Ranking nanobody variants against a Pseudomonas DUF2513 domain-containing protein

The target is a DUF2513 domain-containing protein from Pseudomonas: MQRRKELALRILVLIEDMDRGSGVDERNVSNNIGGSPAAFEVDIHYHLGLLASGGFLRVEMQPSTSVSIYHMTWAGHDLLDKLVKEVQ

The starting nanobody, numbered sequentially rather than by an antibody scheme: EVQLVESGGGVVQPGGSLRLSCAASGFPISKNALYWYRQAAGIERELIARIAGSGYIGYVDSVKGRFTISRDNSENTMYLQMNSLRAEDTGLYYCAKLGDEVVPNGELFIWGQGTLVTVSS

Structure prediction before any mutation:
């Protein structure tokens, strides 16, 4: 699996757009990021893991559904701002 | 089909004001991050301002306090109010949106055609 900056940016933008304080469900990320979900689902999950382990997202698991919920961190906002500035 | 169309550019003296418009079609601006970029001759495009779908607004330092981004959801249009214009603000101004599809080697943003702003004495 290879790190892709464009996919990281799409995930961060989507989470910033959708989160109203309760975080964003992993399934909502996959369903709203665009393209064919089957073709990108493994890459999306991989990048969510990279962003979380890097401190750019905070992850919690809902006990009742075993669904991961993602929250943007301060560092995640900084990474988003950096990546947007790099768009040419 | 997603489209962005900029308008409102023109020639203005230093210290003057302009209001740019970015008319969007094919998606609701209230749910999508939108961006203003500008490009001076011989320079790469640079981010100026952004508004997230959640309503967060960010500016680069060089325009902070002089430019104001806003949107009118009923007209599906984003605006950039530019005050206290300087010669360094001269350039082609683009609005942009993150593309709806993740494709290999595809463009990340959908861009408008741009509107020209010239600040000259």
């Amino acid at each position: 699996m290879q790190r892709r900056k464009e996919l990281a940016l799409r995930i961060l933008v989507l989470i910033e757009d959708m989160d109203r304080g309760s975080g964003v469900d992993e399934r909502n990320v996959s369903n709203n990021i665009g393209g064919s979900p089957a073709a990108f689902e493994v890459d999306i999950h991989y990048h969510l893991g990279l962003l979380a382990s890097g401190g750019f997202l905070r992850v919690e698991m809902q006990p009742s559904t075993s669904v991961s919920i993602y929250h943007m961190t301060w560092a995640g906002h900084d990474l988003l701002d950096k990546l947007v500035k790099e768009v040419q | 089909e997603v489209q962005l169309v900029e308008s409102g550019g023109g020639v203005v003296q230093p210290g003057g004001s302009l209001r740019l418009s970015c008319a969007a079609s094919g998606f609701p601006i209230s749910k999508n991050a939108l961006y203003w970029y500008r490009q001076a001759a011989g320079i790469e495009r640079e981010l100026i301002a952004r508004i997230a779908g959640s309503g967060y607004i960010g500016y680069v330092d060089s325009v902070k306090g002089r430019f104001t981004i806003s949107r009118d959801n009923s007209e599906n249009t984003m605006y950039l109010q530019m005050n206290s214009l300087r010669a360094e603000d001269t350039g082609l101004y683009y609005c942009a949106k993150l593309g709806d599809e993740v494709v290999p080697n595809g463009e990340l943003f959908i861009w408008g055609q741009g509107t020209l702003v010239t600040v000259s004495s």

All structures and binding outcomes here are computed, and none has been checked by experiment.

The first mutant changes the binder by R to Y at position 50 and V to L at position 103. What follows for predicted binding is severe impairment. R50, in CDR2, forms salt bridges with the target's E16 and D81 and rests against its L80, while V103, in CDR3, only grazes the target's F40. The mutant has no reliable placement. Losing the positive charge is a plausible cause, but this pair cannot separate the edits.

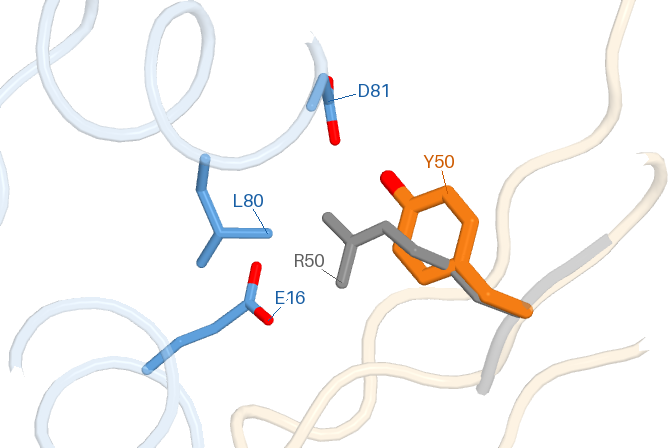
R to Y at position 50, overlaid on the earlier pose, with the old side chain gray, the new one orange and target E16, L80 and D81 blue. These views use one predicted model apiece and draw its polar contacts as dashes; a bond that most other predictions lack is treated as absent in the text.

The mutant with R to N at position 50 shows far poorer predicted binding than the start, and the model cannot settle on a complex. Asparagine is polar but short and neutral, so it probably cannot replace arginine between the target's acidic E16 and D81.

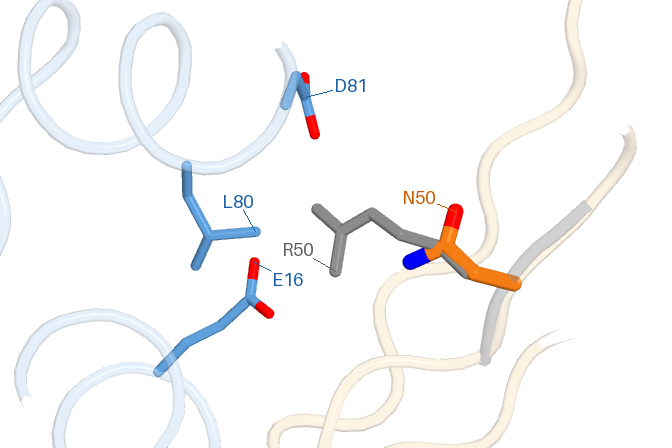
R to N at position 50, overlaid on the earlier pose beside target E16, L80 and D81.

Carrying R to N at position 50 and G to K at position 99, the binder is predicted to interact much more weakly than the running best, still the start. G99 in CDR3 normally hydrogen bonds through its backbone to the target's R10. No dependable pose emerges, and since the asparagine does that alone, the lysine's effect is unknown.

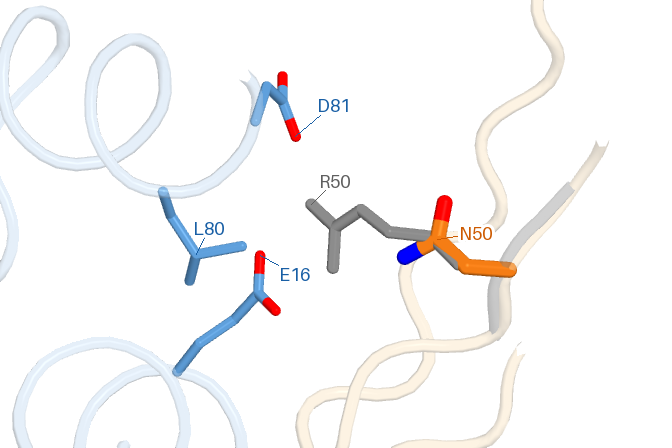
R to N at position 50 in the double mutant, laid onto the earlier pose with target E16, L80 and D81.

The next edit is L to M at position 98, and the predicted result is enhanced binding. This CDR3 leucine lies against R10 and V13 on a target helix. Methionine keeps both and also reaches the target's L9, suggesting that a longer, flexible hydrophobic chain fits this surface better. This mutant becomes the running best.

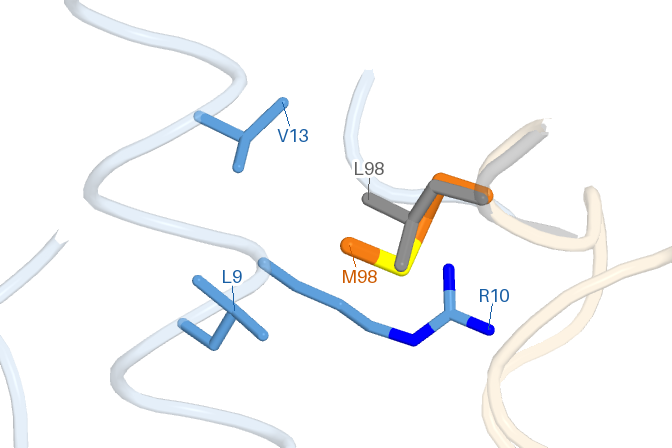
L to M at position 98, with target L9, R10 and V13.

The mutant with K to R at position 31 and S to D at position 54 shows essentially unchanged predicted binding. At position 31 in CDR1, either residue only brushes the target's D17. S54 in CDR2 hydrogen bonds to the backbone of the target's E16 and leans on D17, whereas aspartate merely skims target E16, D17, D19 and R20. The contacts do not explain why that loosening costs so little. Neither edit is kept.

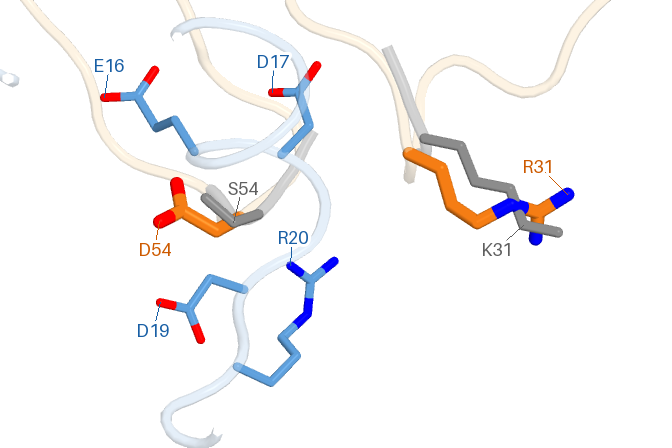
S to D at position 54 and K to R at position 31, with target E16, D17, D19 and R20.

With V to P at position 102, the binder forms a predicted interaction that roughly matches that of the running best. The CDR3 valine sits against the target's R10 and F40. Proline, similarly compact and nonpolar, preserves those contacts, touches target G34 and adds a backbone hydrogen bond to target R4. The additions bring no clear benefit, so valine stays.

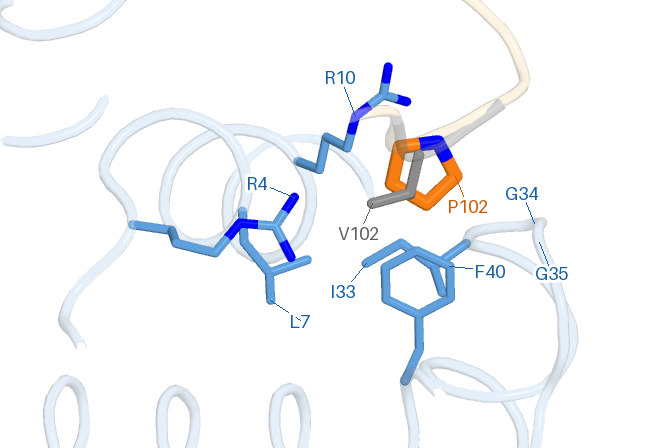
V to P at position 102, with target residues including R4, R10, G34 and F40.

The binder is next changed by L to M at position 34 and V to P at position 102, with no net effect on predicted binding. Position 34 in CDR1 makes no lasting contact with the target as either residue. The proline again meets target R10 and F40 and bonds through its backbone to R4. Neither edit carries forward.

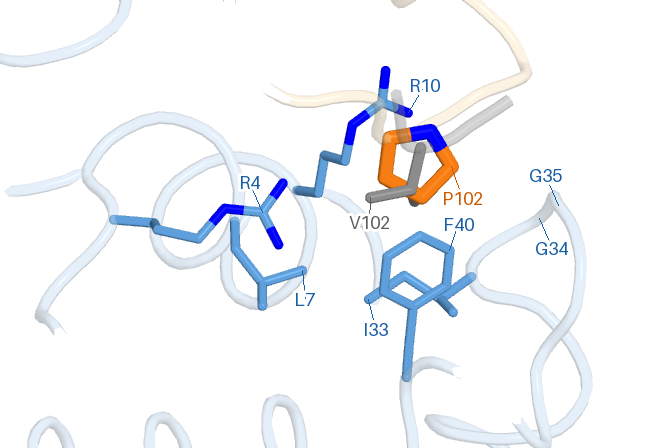
V to P at position 102 in the double mutant, with target residues including R4, R10 and F40.

The mutant with M to P at position 98 shows far poorer predicted binding and is dropped. Methionine covers the target's L9, R10 and V13, but the proline version finds no convincing pose. Proline has little reach and restricts the backbone, so it may both remove that packing and distort the base of CDR3.

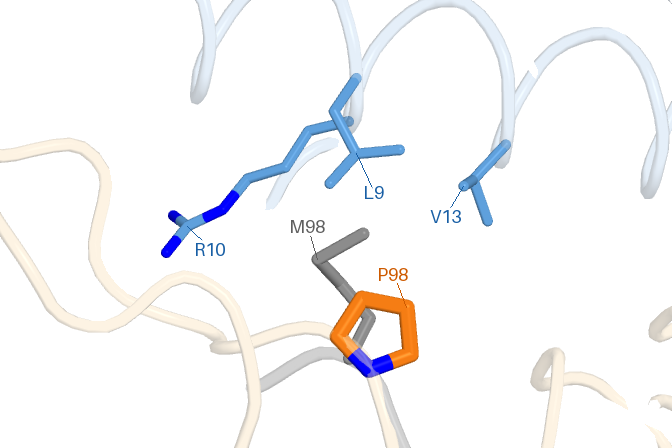
M to P at position 98, with target L9, R10 and V13.

Carrying S to P at position 54, the binder is expected to bind much more weakly than the running best. Serine bonds to the target's E16 backbone and contacts D17, while the mutant cannot be placed with confidence. Proline cannot donate a hydrogen bond, and its ring may force this CDR2 turn out of shape. Serine stays.

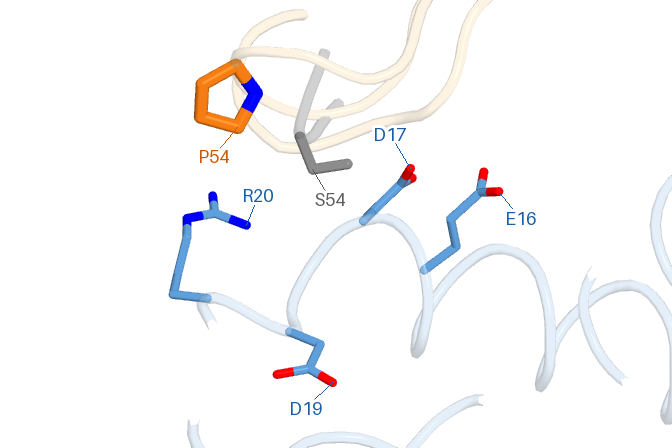
S to P at position 54, with target E16, D17, D19 and R20.

Changing K to I at position 31 enhances predicted binding. Isoleucine, like lysine, hardly meets the target's D17, and the gains appear in CDR2 instead. The binder's S54 adds a hydrogen bond between its backbone and that of target D17, and its Y56 settles against target H77. The effect may be indirect, through how the loops sit together. This is the new running best, with I31 and M98.

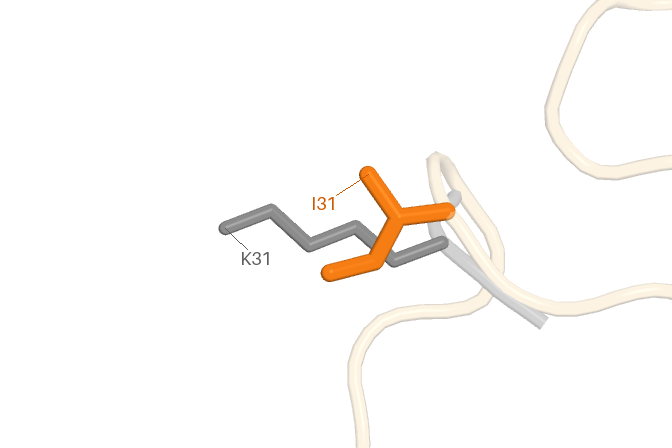
K to I at position 31, with no target residue near enough to draw.

The mutant with R to E at position 50 shows far poorer predicted binding and is set aside. It yields no trustworthy complex. In the earlier pose, glutamate would face the target's E16 and D81, presumably turning arginine's salt bridges into repulsion.

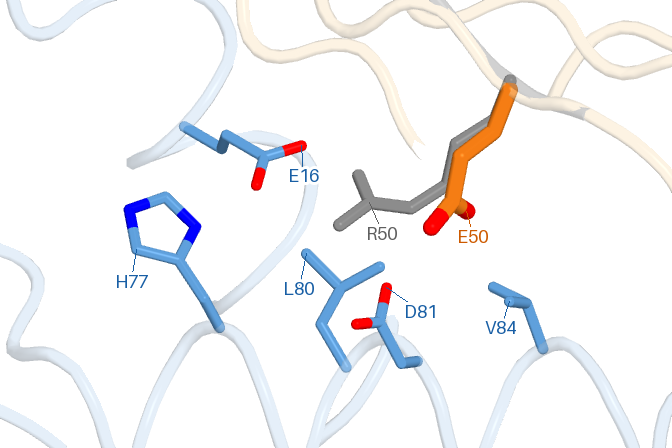
R to E at position 50, overlaid on the earlier pose with target residues including E16, L80 and D81.

With A to K at position 52, the modelled interaction is much weaker than that of the running best. This CDR2 alanine nestles against the target's E16, and lysine adds a salt bridge to it. However, the binder loses the hydrogen bonds from A33 to target D17 and from S54 to the target's E16 backbone, along with R50's contact with target L80. The long side chain probably crowds its neighbors, outweighing the attractive charge. Alanine stays.

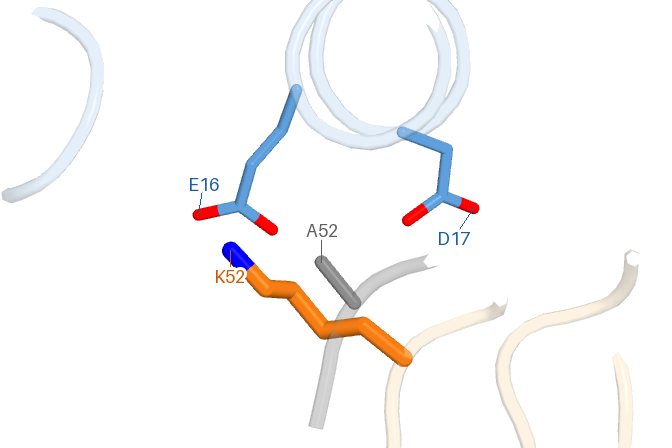
A to K at position 52, with target E16 and D17.

The binder is changed by A to H at position 33, and predicted binding is impaired. A33 in CDR1 hydrogen bonds through its backbone to the target's D17. Histidine also bonds to D17 and presses against it and target V13. Elsewhere, though, the binder's R45 and S54 lose bonds to the target backbone at Q88 and D17, and Y56 leaves target H77. The ring may nudge the binder out of position, and it is not kept.

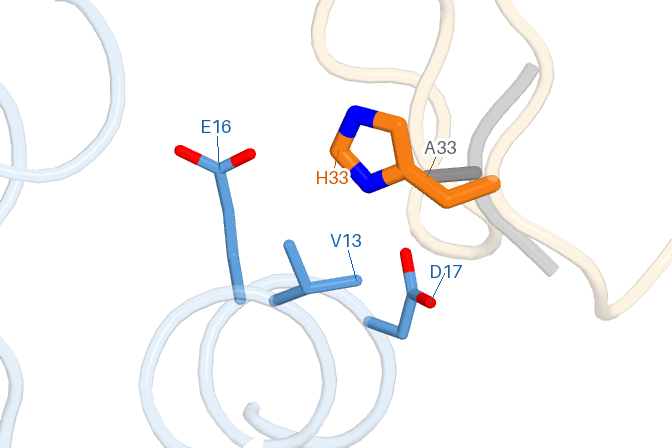
A to H at position 33, with target V13, E16 and D17.

The mutant with Y to N at position 35 and S to R at position 54 shows far poorer predicted binding. Y35 in CDR1 rests on the target's V84, whereas asparagine holds no steady contact. The binder adopts a different pose, where R54 trades serine's backbone bonding around target E16 and D17 for salt bridges to E16 and D81 and contact with L80. These are the partners of R50 in the running best. Either edit could drive the loss, and both are discarded.

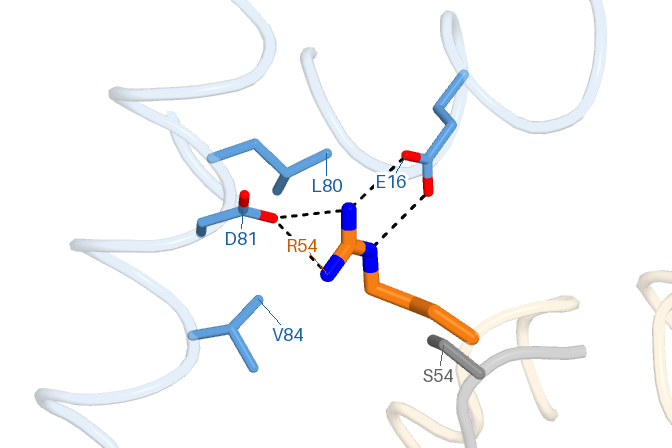
S to R at position 54, with the old binder laid onto the new pose beside target E16, L80, D81 and V84.

Carrying M to D at position 98, the binder forms a far weaker predicted interaction than the running best. Aspartate loses the target's L9 and only skims R10 and V13. The binder's V102 picks up target I33, but S54 loses its backbone bond with target D17 and Y56 parts from target H77. Even with the target's R10 nearby, this patch seems to favor hydrophobic reach over a short acid, and methionine stays.

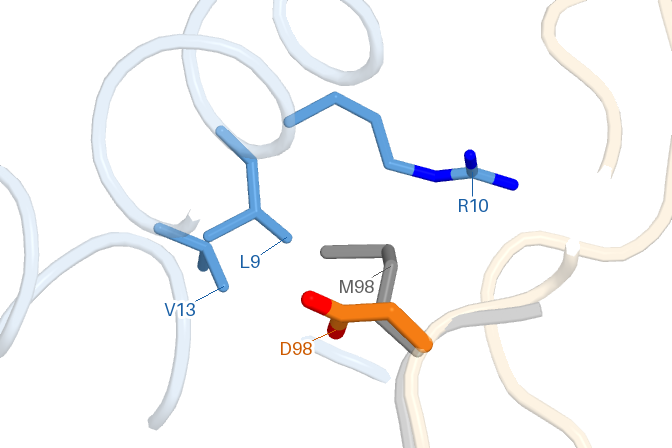
M to D at position 98, with target L9, R10 and V13.

The next edit is R to Y at position 50 alone, and what follows is a large predicted impairment. No reliable pose remains, so the tyrosine is damaging without the edit at position 103. An aromatic ring apparently cannot substitute for charge pairing with the target's E16 and D81. Arginine is retained.

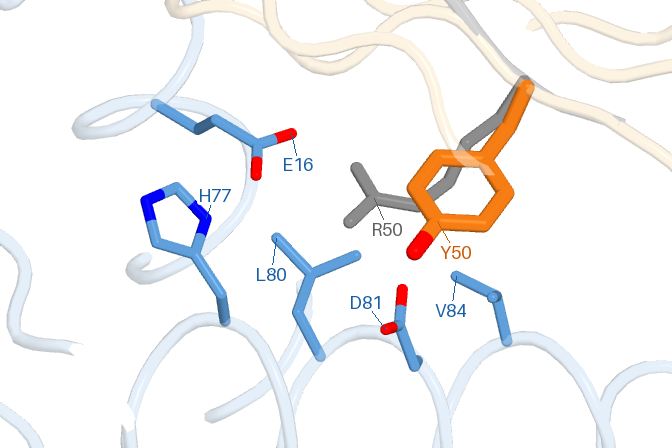
R to Y at position 50, overlaid on the earlier pose with target E16, H77, L80, D81 and V84.

The mutant with N to V at position 32 and V to M at position 102 shows better predicted binding. Position 32 in CDR1 only grazes the target's D17 before and after. M102 keeps valine's contacts with target R10 and F40 and extends to L7 and I33, although the binder's M98 slips off target V13. Broader hydrophobic packing is a plausible explanation, but neither edit is tested alone. Both enter the running best.

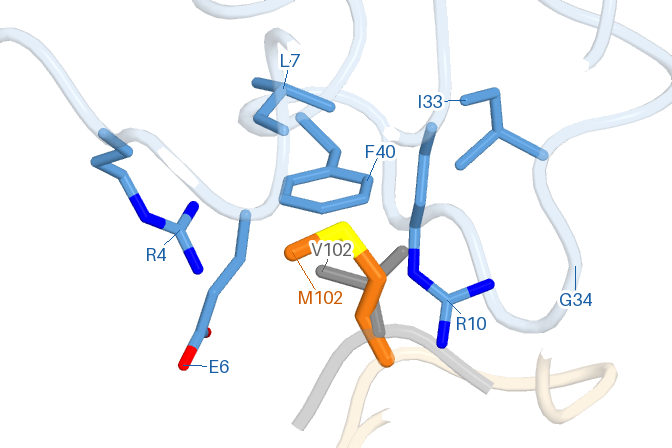
V to M at position 102, with target residues including L7, R10, I33 and F40.

With M to P at position 102, the predicted interaction is weaker than that of the running best. Proline holds the target's F40 but exchanges L7, R10 and I33 for the loop glycines G34 and G35. The binder's M98 regains target V13, while G53 loses a backbone bond to target R20. Proline roughly matches valine earlier yet trails methionine here, which suggests that methionine's reach does contribute. M102 stays.

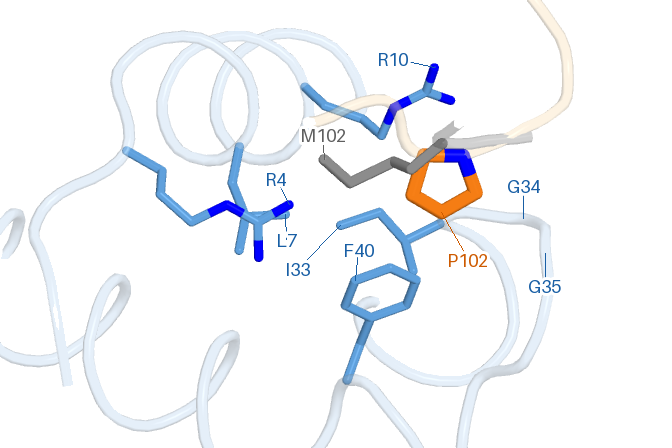
M to P at position 102, with target residues including L7, R10, I33, G34, G35 and F40.

The binder is changed by A to H at position 52 and M to W at position 102, and predicted binding is sharply impaired. H52 keeps target E16, adds V13 and L80, and hydrogen bonds to D17. W102 lies against target R4, L7, R10 and F40 and bonds backbone to backbone with I33. Despite further gains elsewhere, the binder's R50 loses its salt bridge to target E16, and S54 no longer rests on target D17. Crowding at position 52 would fit the lysine result, but tryptophan may share the blame. Neither is kept.

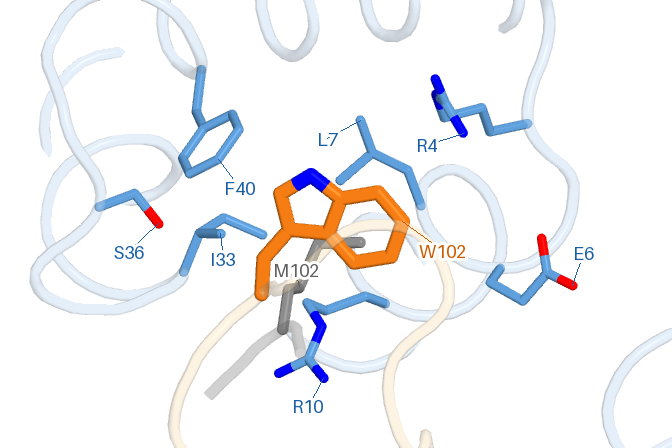
M to W at position 102, with target residues including R4, L7, R10, I33 and F40.

The best design overall combines K to I at position 31, N to V at position 32, L to M at position 98 and V to M at position 102. Its predicted binding is far better than that of the start, with moderate confidence in the modelled interface.

Its sequence is: EVQLVESGGGVVQPGGSLRLSCAASGFPISIVALYWYRQAAGIERELIARIAGSGYIGYVDSVKGRFTISRDNSENTMYLQMNSLRAEDTGLYYCAKMGDEMVPNGELFIWGQGTLVTVSS

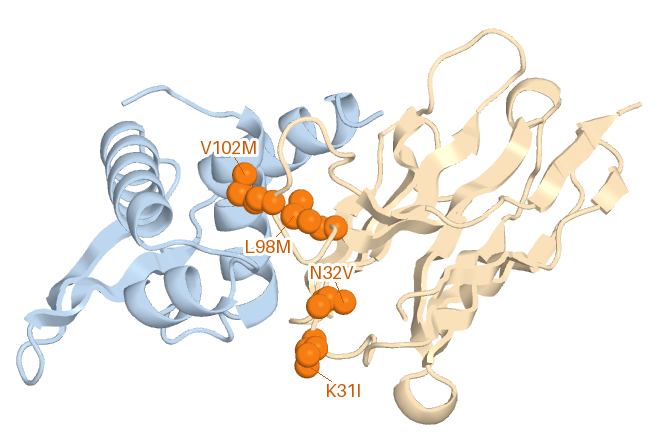
The whole final complex, with the target pale blue, the binder pale orange and the side chains that differ from the start as orange spheres.

Against this target, the predictions most consistently favor arginine at binder position 50, bridging the target's E16 and D81. They also favor flexible hydrophobic side chains in CDR3, with M98 against target L9 and R10 and M102 against target L7, R10, I33 and F40. Near the target's E16 and D17, they favor small binder residues: alanine at 33 and 52, and serine at 54, although aspartate is tolerated there in one paired edit. Isoleucine at 31 seems to help indirectly, while the separate value of V32 is unknown. The binder's Y35, Y37, L47, F109 and W111 meet the target's V84 to Q88 stretch, though none is tested alone.

The predictions disfavor tyrosine, asparagine or glutamate at 50, bulk at 33 or 52, proline at 54 or 98, and aspartate at 98. They also argue against judging an edit by its new contacts alone, since an added salt bridge or hydrogen bond can come at the cost of the interactions around it.